Antibody Fv design against a Prauserella DUF4286 protein

The starting design was an antibody Fv modelled against a DUF4286 domain-containing protein from Prauserella, with VH lying over a helical stretch of the target and VL covering the end of that stretch and the surface beyond. All structures and binding effects described here were calculated, and only experiments could confirm them. Numbering runs sequentially along each chain and follows no antibody scheme.

Target: MKLVIHSSPLEGRDEEFNEWYDTVHLKEVLDIPGVASGARYRVRSAGRGPGTEHRYATVYEIDGNPEAVLAEIFARSRDGRFQLSDSIDAAGTRMHFWEEL

Starting design: VH: EVQLQESGPSLVKPSQTLSLTCSVTGDSFSKGFLSWIRKFPGNKLEYMGYILTPRNIHYHPSLKSRISITRDTSKNQHYLQLSSVTTEDTATYYCANFELDYWGEGTLVTVSA VL: DIVLTQSPATLSVTPGDSVSLSCRASQSVQFKLHWYQQKSHESPRLLIKYATSRESGIPSRFSGSGSGTDFTLSINSVETEDFGMYFCQQSLGNTDTFGGGTKLEIK

The two are predicted to dock like this:
């Protein structure tokens, strides 16, 4: 099971966004029970039509219960264990679980 | 994306327990994460509380002594109970997902003798 | 509780006017301030998330600005379908609160 997040910073704030993601947020999510590993990606066009609108993606490997992982993401966002950067386009962020076939 | 529908009695007598059900449909790992909100006469909204898991439930402090939010995942239903109601509890009651981007239609509950 | 004070309580305008609705928080809510529209006999509709991020499907005439304690919802060239109630909501911590609302009505 993978948790896949596509996200972009607000216009002109890539450096701040990436610093926050690399030094704070990746570790915050990795501390959740059931999140085994995570890696960040820059999205690049393959040249076929309009690509994804997001500039970045993060892929976490999930070895626990996906619902429980998601509940922890929401709980930690509320109780201050996660500190969301104001450099992120929050409404444009997309989060999906990918199940292997 | 989820769909939500409130159900329950439209009339409750003072001192009784108001009991509402929210039926949730949709294919999402977060369909068990729900909020309850009410709108009083005069268009005032009050956030009542949320459930993420049976061990992670939050109630508005002013309601904490009277409110219970529970769920039955096998039936895709969530339950709101509000005890010792008064006429001040007359409102339209909504269930919504945790992030408040999907709302039920709302159900009017009148508390009257 | 974090108190959200919306002003004005009522705003009477002609279609085509541009308007600004204010929401002030009793303490900083950072950027965790959201805007909803509620028309008569409808459920609330999320317009703006995190002060400035417009939800998918929301017309570009809606925009949000501000941070901390002072927030503004702007509607450029109000259309007839825009009349109704507008609420701000904060999500800092575990207890959300809503503003008292601004009624946008036809002049």
């Amino acid at each position: 099971m993978k948790l896949v997040i596509h996200s972009s910073p607000l216009e002109g704030r890539d450096e701040e966004f990436n610093e926050w993601y690399d030094t704070v947020h990746l570790k915050e999510v990795l501390d959740i029970p059931g999140v085994a590993s995570g890696a960040r990606y820059r999205v690049r066009s393959a040249g076929r039509g309009p690509g994804t609108e997001h500039r970045y993606a993060t892929v976490y490997e999930i070895d626990g219960n996906p619902e429980a992982v998601l509940a922890e993401i929401f709980a930690r966002s509320r109780d201050g264990r996660f500190q969301l950067s104001d450099s992120i386009d929050a409404a444009g962020t997309r989060m999906h679980f990918w199940e292997e076939l | 994306e989820v769909q939500l529908q409130e159900s329950g009695p439209s009339l409750v007598k003072p001192s009784q327990t108001l009991s509402l059900t929210c039926s949730v449909t949709g294919d999402s790992f977060s369909k068990g994460f729900l909020s309850w909100i009410r709108k009083f006469p005069g268009n005032k909204l009050e956030y009542m509380g949320y459930i993420l898991t049976p061990r992670n439930i939050h109630y508005h402090p002013s309601l904490k002594s009277r409110i219970s939010i529970t769920r039955d995942t096998s039936k895709n239903q969530h339950y709101l109970q509000l005890s010792s109601v008064t006429t001040e509890d007359t409102a339209t009651y909504y269930c919504a997902n945790f992030e408040l981007d999907y709302w039920g239609e709302g159900t009017l509950v009148t508390v009257s003798a | 509780d974090i108190v959200l004070t919306q002003s004005p309580a009522t705003l009477s305008v002609t279609p085509g006017d541009s308007v600004s609705l204010s929401c002030r928080a009793s303490q900083s809510v950072q950027f965790k301030l959201h805007w909803y529209q509620q028309k008569s006999h409808e459920s609330p509709r999320l317009l703006i998330k995190y002060a400035t991020s417009r939800e998918s499907g929301i017309p570009s005439r809606f925009s949000g600005s501000g941070s901390g304690t002072d927030f503004t919802l702007s509607i450029n060239s109000v259309e007839t379908e825009d009349f109704g109630m507008y609420f701000c909501q904060q999500s800092l911590g575990n207890t959300d609160t809503f503003g008292g609302g601004t009624k946008l009505e036809i002049k």

VH supplied a largely hydrophobic face. In CDR-H1, F29 rested on target P66 and F97, and F33 covered target E67, L70, A71 and F74. VH L52 met target F74 and A75, while in CDR-H3, F98 lay against target F74 and R78, and E99 against target F74. The framework residue VH R71 formed a salt bridge with target E67.

VL held target R78 through a salt bridge from D96 and a hydrogen bond from the backbone of G93. Farther along, VL F31, Y50 and K49 touched target D86, A90 and A91, respectively. Each trial was built on and compared with the best design so far, called the template.

Trial 1 made the edit VL G93→A in CDR-L3, which was predicted to be harmless. The glycine's backbone hydrogen bond to target R78 disappeared, and alanine found no lasting contact, suggesting that this bond was dispensable. With nothing gained, the starting design remained the template.

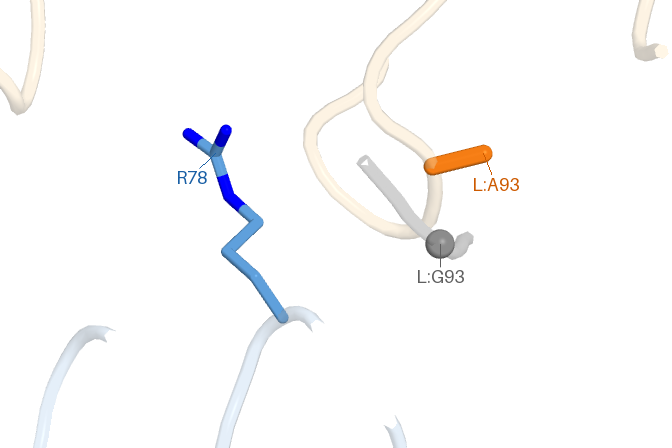
VL G93→A beside target R78, with the old side chain in gray, the new one in orange and target residues in blue. Throughout, dashed lines are the polar contacts of just the one model drawn; only those that persist from model to model count as bonds in the text.

Trial 2, VH L52→W in CDR-H2, was strongly disfavored by the calculation. Leucine had fitted against target F74 and A75, whereas the tryptophan variant could not be placed reliably on the target. The indole was probably too bulky for the space against the helix.

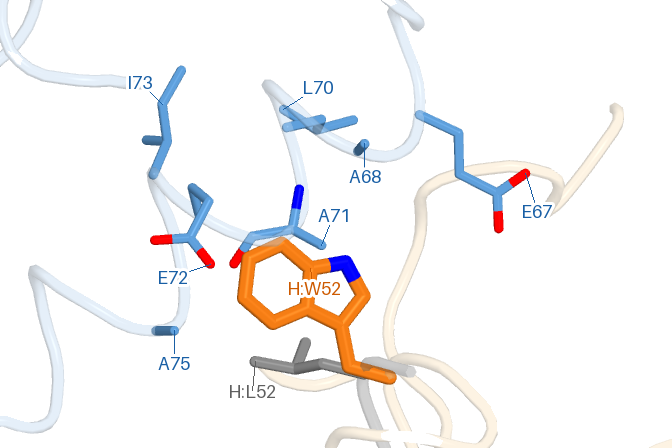
VH L52→W, overlaid on the template's pose, with target E67, L70, A71, E72 and A75.

In trial 3, VL R54→L was predicted to leave binding essentially unchanged. Neither arginine nor leucine at this CDR-L2 position made a persistent contact with the target, which likely explains why removing the charge mattered so little. The edit was not kept.

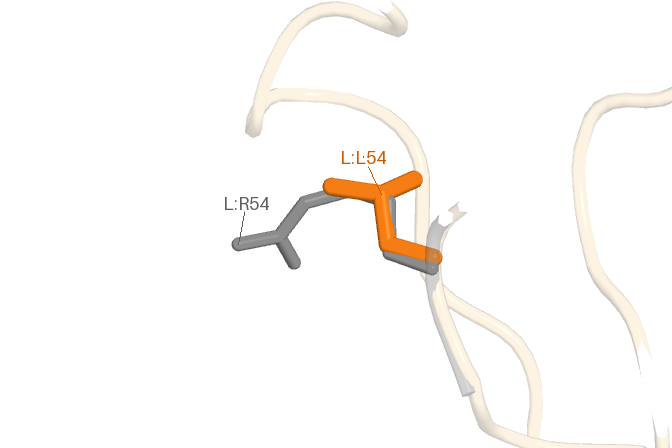
VL R54→L, with no target residue near enough to be shown.

Trial 4 introduced VH F29→N and was predicted to diminish binding. Asparagine still reached target F97 but gave up P66. New contacts elsewhere, from VH Y50 to target R78 and from VL S53 to the backbone of target A91, did not compensate. A small polar amide was presumably a poor cover for a proline and an aromatic ring.

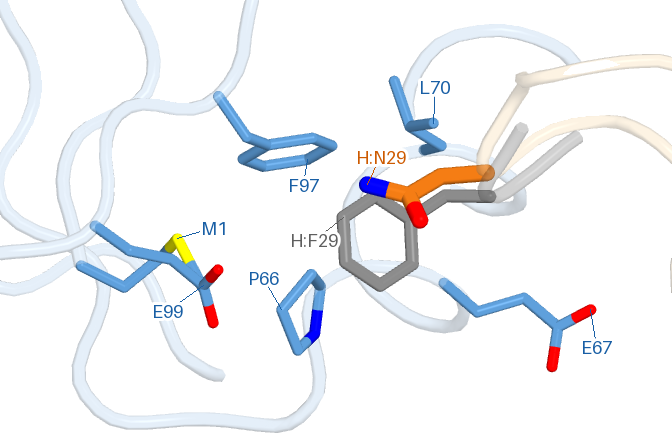
VH F29→N among target P66, E67, L70 and F97.

Trial 5 combined VH F29→Y, VH F98→N, VL F31→W and VL G93→S, and the set was predicted to destabilize the complex severely. The original residues had engaged target P66, F97, F74, R78 and D86, spanning much of the site. No dependable pose emerged for the variant, and the loss could not be assigned to any single edit.

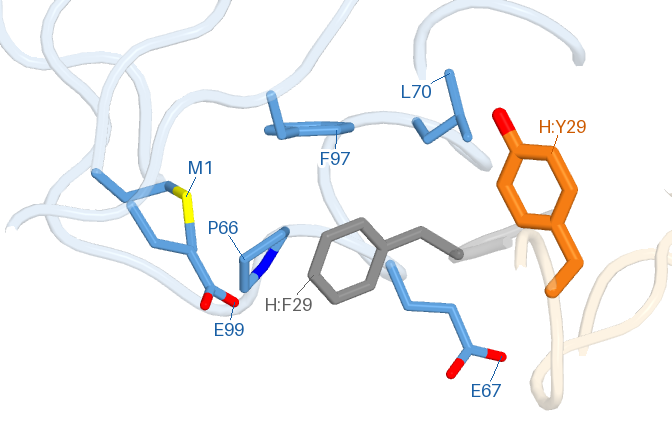
VH F29→Y, overlaid on the template's pose, with target P66, E67, L70 and F97.

Trial 6 introduced VH F29→I and was predicted to boost binding. Isoleucine kept the contacts with target P66 and F97 and extended them to E67 and L70. Its branched aliphatic shape appeared to fit between the target's helix and strand better than a flat ring, while keeping the patch hydrophobic. This design became the template.

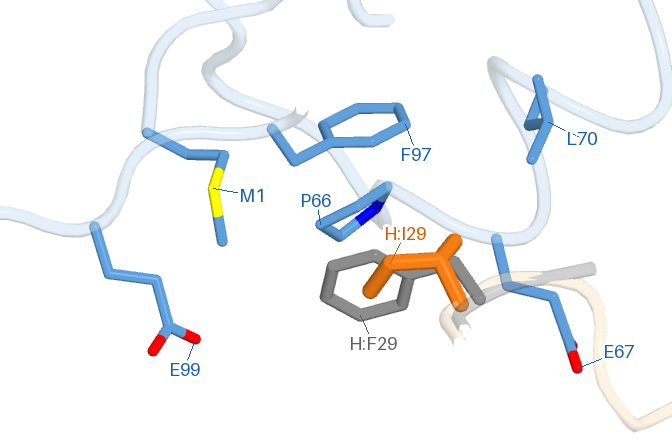
VH F29→I among target P66, E67, L70 and F97.

With VH I29→E, the design in trial 7 was predicted to bind more weakly. Glutamate retained only target F97, leaving P66, E67 and L70. VL K32 and G93 gained hydrogen bonds to the backbone of target S77 and R78, respectively, while VL Y50 came away from target A91. A carboxylate likely suited neither the nonpolar patch nor the neighboring target E67.

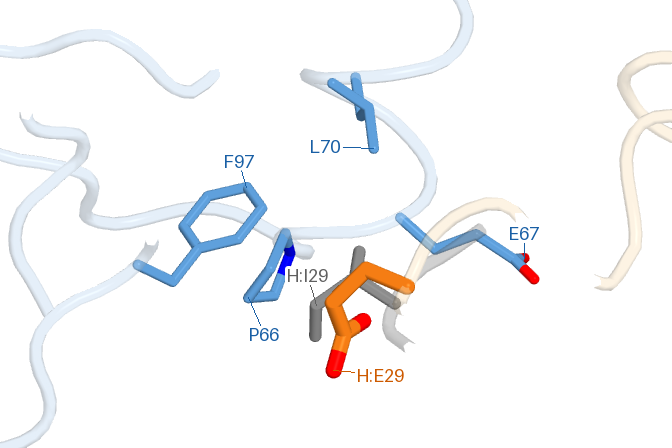
VH I29→E beside target P66, E67, L70 and F97.

The calculation heavily disfavored VH I29→R in trial 8. Arginine lay against target P66 and F97 and even formed a salt bridge with target E99, but it lost E67 and L70. VH Y50 and VL N94 picked up contacts with target R78, and VL Y50 again left target A91. Since both charges fared poorly, close nonpolar packing seemed to matter more here than an ion pair.

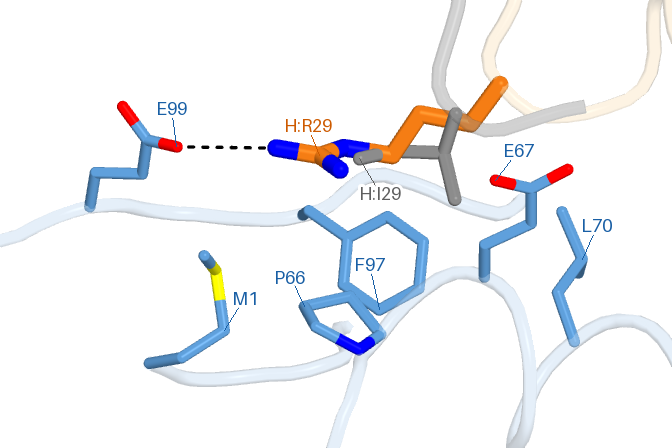
VH I29→R with target P66, E67, L70, F97 and E99.

Trial 9 made the neighboring edit VH S30→F, which was predicted to be harmful. Serine had only grazed target L70. Phenylalanine spread over target P66, E67, L70 and F97, but VH I29 lost its hold on P66, E67 and L70. The ring apparently competed for a patch that was already well filled, so its contacts came at its neighbor's expense.

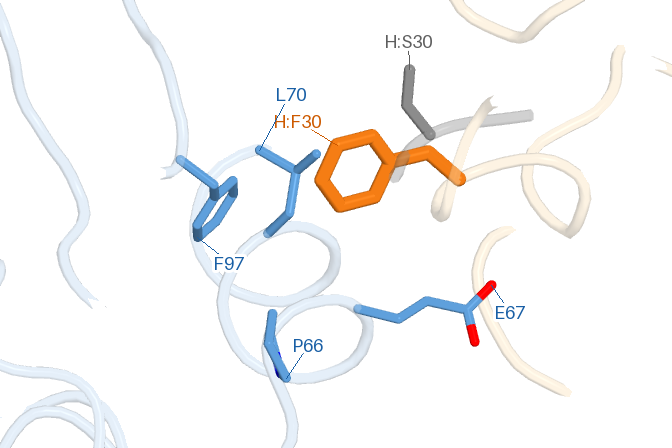
VH S30→F beside target P66, E67, L70 and F97.

In trial 10, VL Q30→E in CDR-L1 was predicted to diminish binding sharply. Glutamine had made only glancing contact with target Q83, and the variant had no well-defined position on the target. So faint a contact does not explain so large an effect, although repulsion from target D86, which lay against the adjacent VL F31 in the starting design, is one possibility.

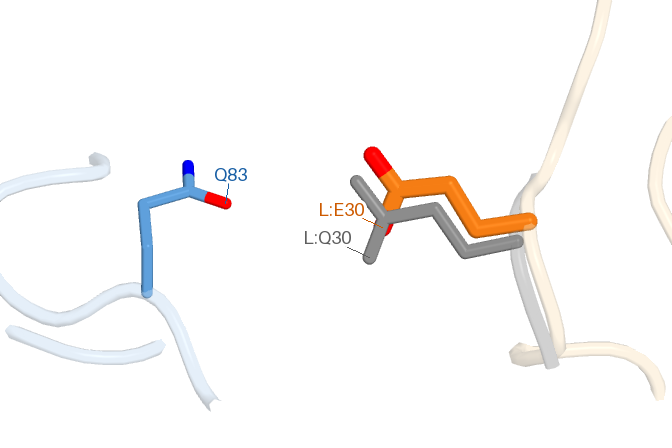
VL Q30→E, overlaid on the template's pose, near target Q83.

Trial 11, VH E99→F in CDR-H3, was predicted to destabilize the complex. Phenylalanine met target F74 as glutamate had, while VH L52 gained target A71 and the backbone of VL N94 bonded to target R78. The contacts do not account for the decline, but pairing one aromatic ring with another brought no predicted benefit here.

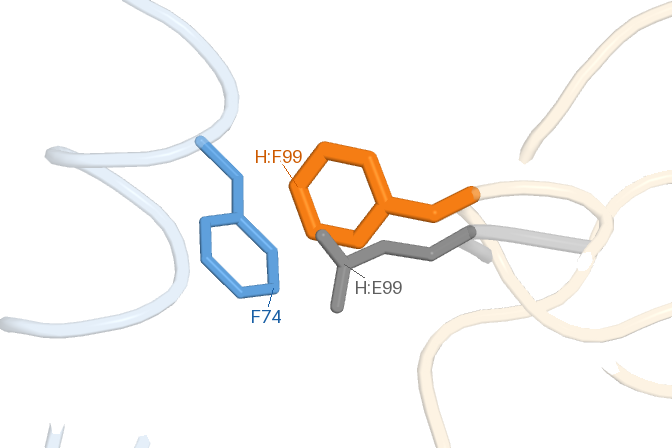
VH E99→F next to target F74.

Trial 12 tried VH E99→T, and the calculation disfavored it. Threonine made no sustained contact with the target, probably because it was too short to reach F74 as glutamate had. It also lacked the negative charge.

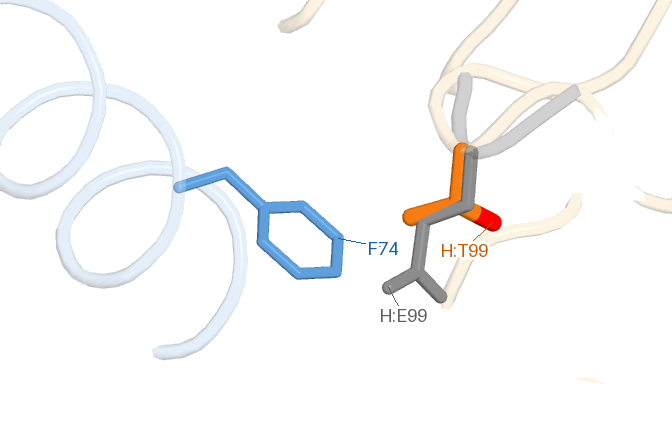
VH E99→T next to target F74.

VH E99→K, in trial 13, was predicted to be very harmful. Glutamate had rested on target F74, but with lysine no trustworthy arrangement of the complex was found. Both neutral replacements had been disfavored and the positive one much more so, which suggests that the negative charge mattered, perhaps through the electrostatic surroundings of target R78 or the shape of the CDR. The template kept glutamate.

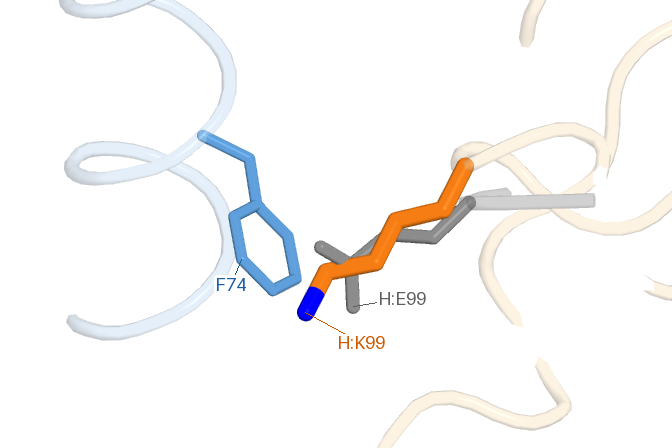
VH E99→K next to target F74.

Trial 14 brought together VH I29→T, VH L52→T, VH F98→R and VL G93→T, and the variant was predicted to bind far more weakly. Its placement was too uncertain for contacts to be read. Hydrophobic side chains that had lined the target's helix became polar or charged, and an arginine replaced the ring beside target R78. Either change could have contributed, but the edits were not tested separately.

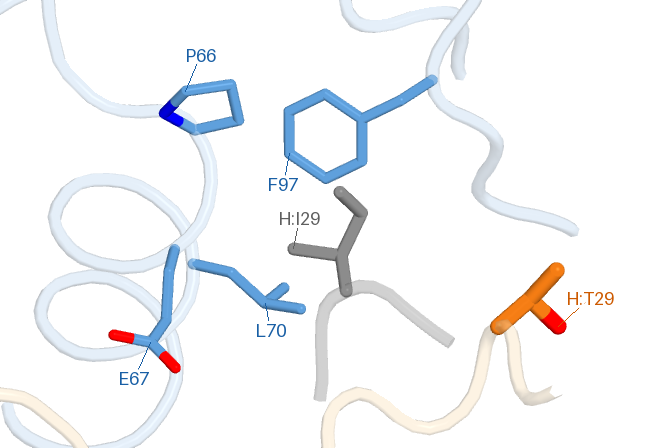
VH I29→T, overlaid on the template's pose, with target P66, E67, L70 and F97.

Trial 15, VH N56→H in CDR-H2, was predicted to stabilize the complex. Asparagine had just brushed target A75, whereas histidine settled against A75 and E72 and hydrogen-bonded to E72. VH L52 also gained target A71, while VH E99 lost its contact with target F74. The imidazole plausibly offered both a flat face for the alanine and a donor for the carboxylate. This design, carrying VH I29 and H56, became the template.

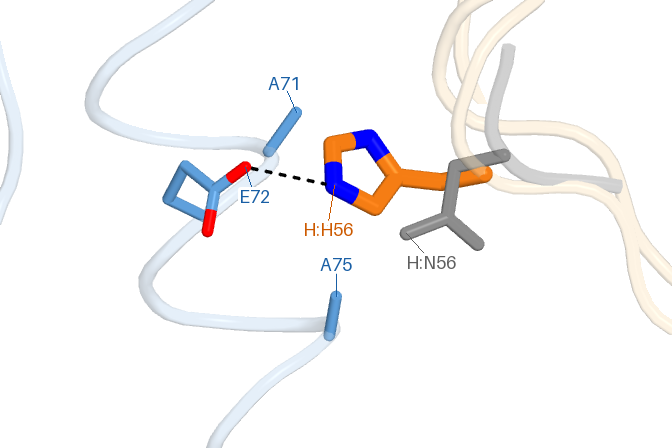
VH N56→H with target A71, E72 and A75.

Trial 16 combined VH R55→E, VL Q30→M, VL S91→N and VL N94→I, and the set was predicted to be helpful. VH position 55 had no stable target contact before or after. VL Q30 had none in the template either, but methionine reached target L84 and D86, giving that loop a flexible nonpolar partner.

In CDR-L3, S91 had scarcely met target R78, while N91 hydrogen-bonded to it through its own backbone. VL N94 had leaned on target R78, and I94 now used its backbone to hydrogen-bond with that residue, including its main chain. Elsewhere, VH T53 gained target E67, VH H56 gained A71, and VL F31 gained D86. The CDR-L3 edits may have acted by adjusting the loop's shape, but no edit could be credited alone. All four were carried into the template.

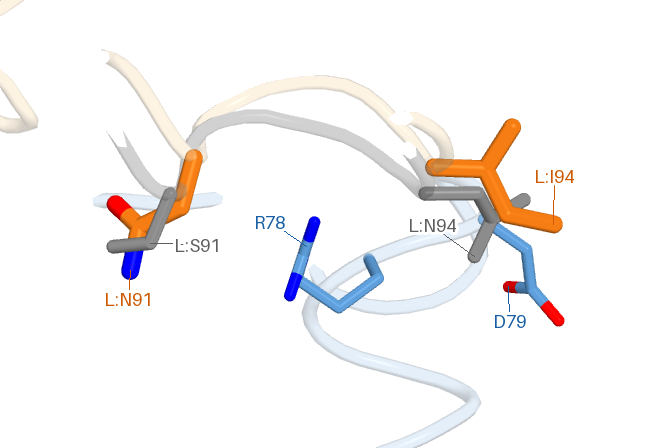
VL N94→I and VL S91→N with target R78 and D79.

In trial 17, VL I94→E was predicted to make no appreciable difference. The backbone hydrogen bonding to target R78 gave way to packing against R78 and D79. The position thus tolerated very different side chains, suggesting that isoleucine itself was not essential to the preceding gain. The template was left as it was.

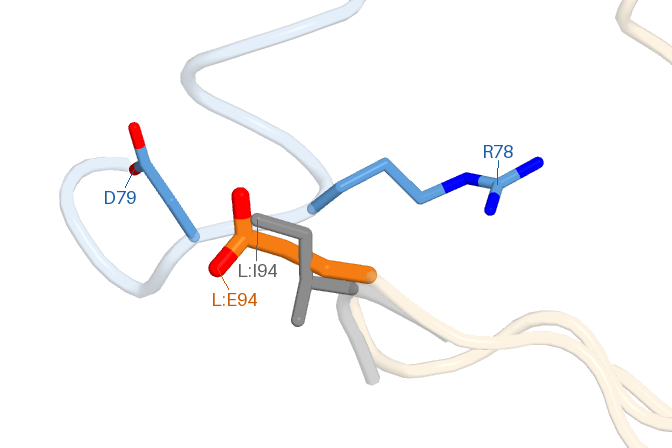
VL I94→E with target R78 and D79.

The best design overall was that of trial 16, carrying VH F29→I, R55→E and N56→H together with VL Q30→M, S91→N and N94→I. It was predicted to bind much more tightly than the starting design, and its interface was modelled with confidence.

Final design: VH: EVQLQESGPSLVKPSQTLSLTCSVTGDSISKGFLSWIRKFPGNKLEYMGYILTPEHIHYHPSLKSRISITRDTSKNQHYLQLSSVTTEDTATYYCANFELDYWGEGTLVTVSA VL: DIVLTQSPATLSVTPGDSVSLSCRASQSVMFKLHWYQQKSHESPRLLIKYATSRESGIPSRFSGSGSGTDFTLSINSVETEDFGMYFCQQNLGITDTFGGGTKLEIK

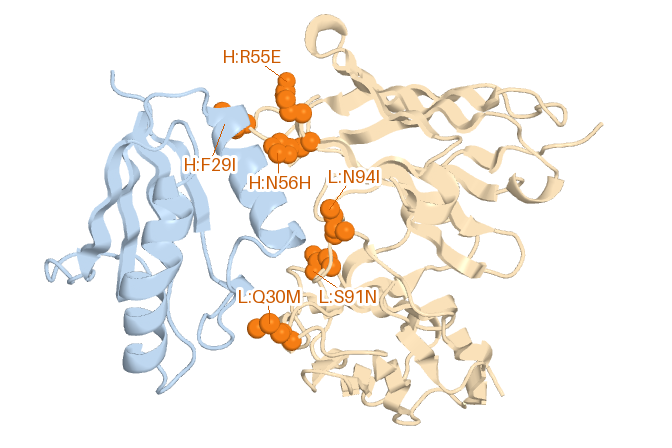
The whole final complex, with the target in pale blue, the binder in pale orange and the side chains that differ from the start as orange spheres.

Against this target, the predictions favored a snug, mostly hydrophobic VH face along the helix. Isoleucine was the best residue tried at VH 29 for the patch of target P66, E67, L70 and F97, with a small serine beside it at VH 30. Leucine at VH 52 and histidine at VH 56 covered target A71 and A75, the histidine adding a hydrogen bond to E72. VH F33 and F98 flanked target F74, and VH R71 paired with target E67, although none of these binder residues was edited alone. Glutamate remained the preferred residue at VH 99, for reasons its contacts did not settle.

On the VL side, the favored design held target R78 with the carboxylate of D96 and the CDR-L3 backbone, and laid M30, F31 and Y50 across target L84, D86, A90 and A91. VL 54, 93 and 94 each tolerated the single edit tried there. The predictions argued against polar or charged residues at VH 29, large aromatics at VH 30 or 52, loss or reversal of the charge at VH 99, and an acid at VL 30.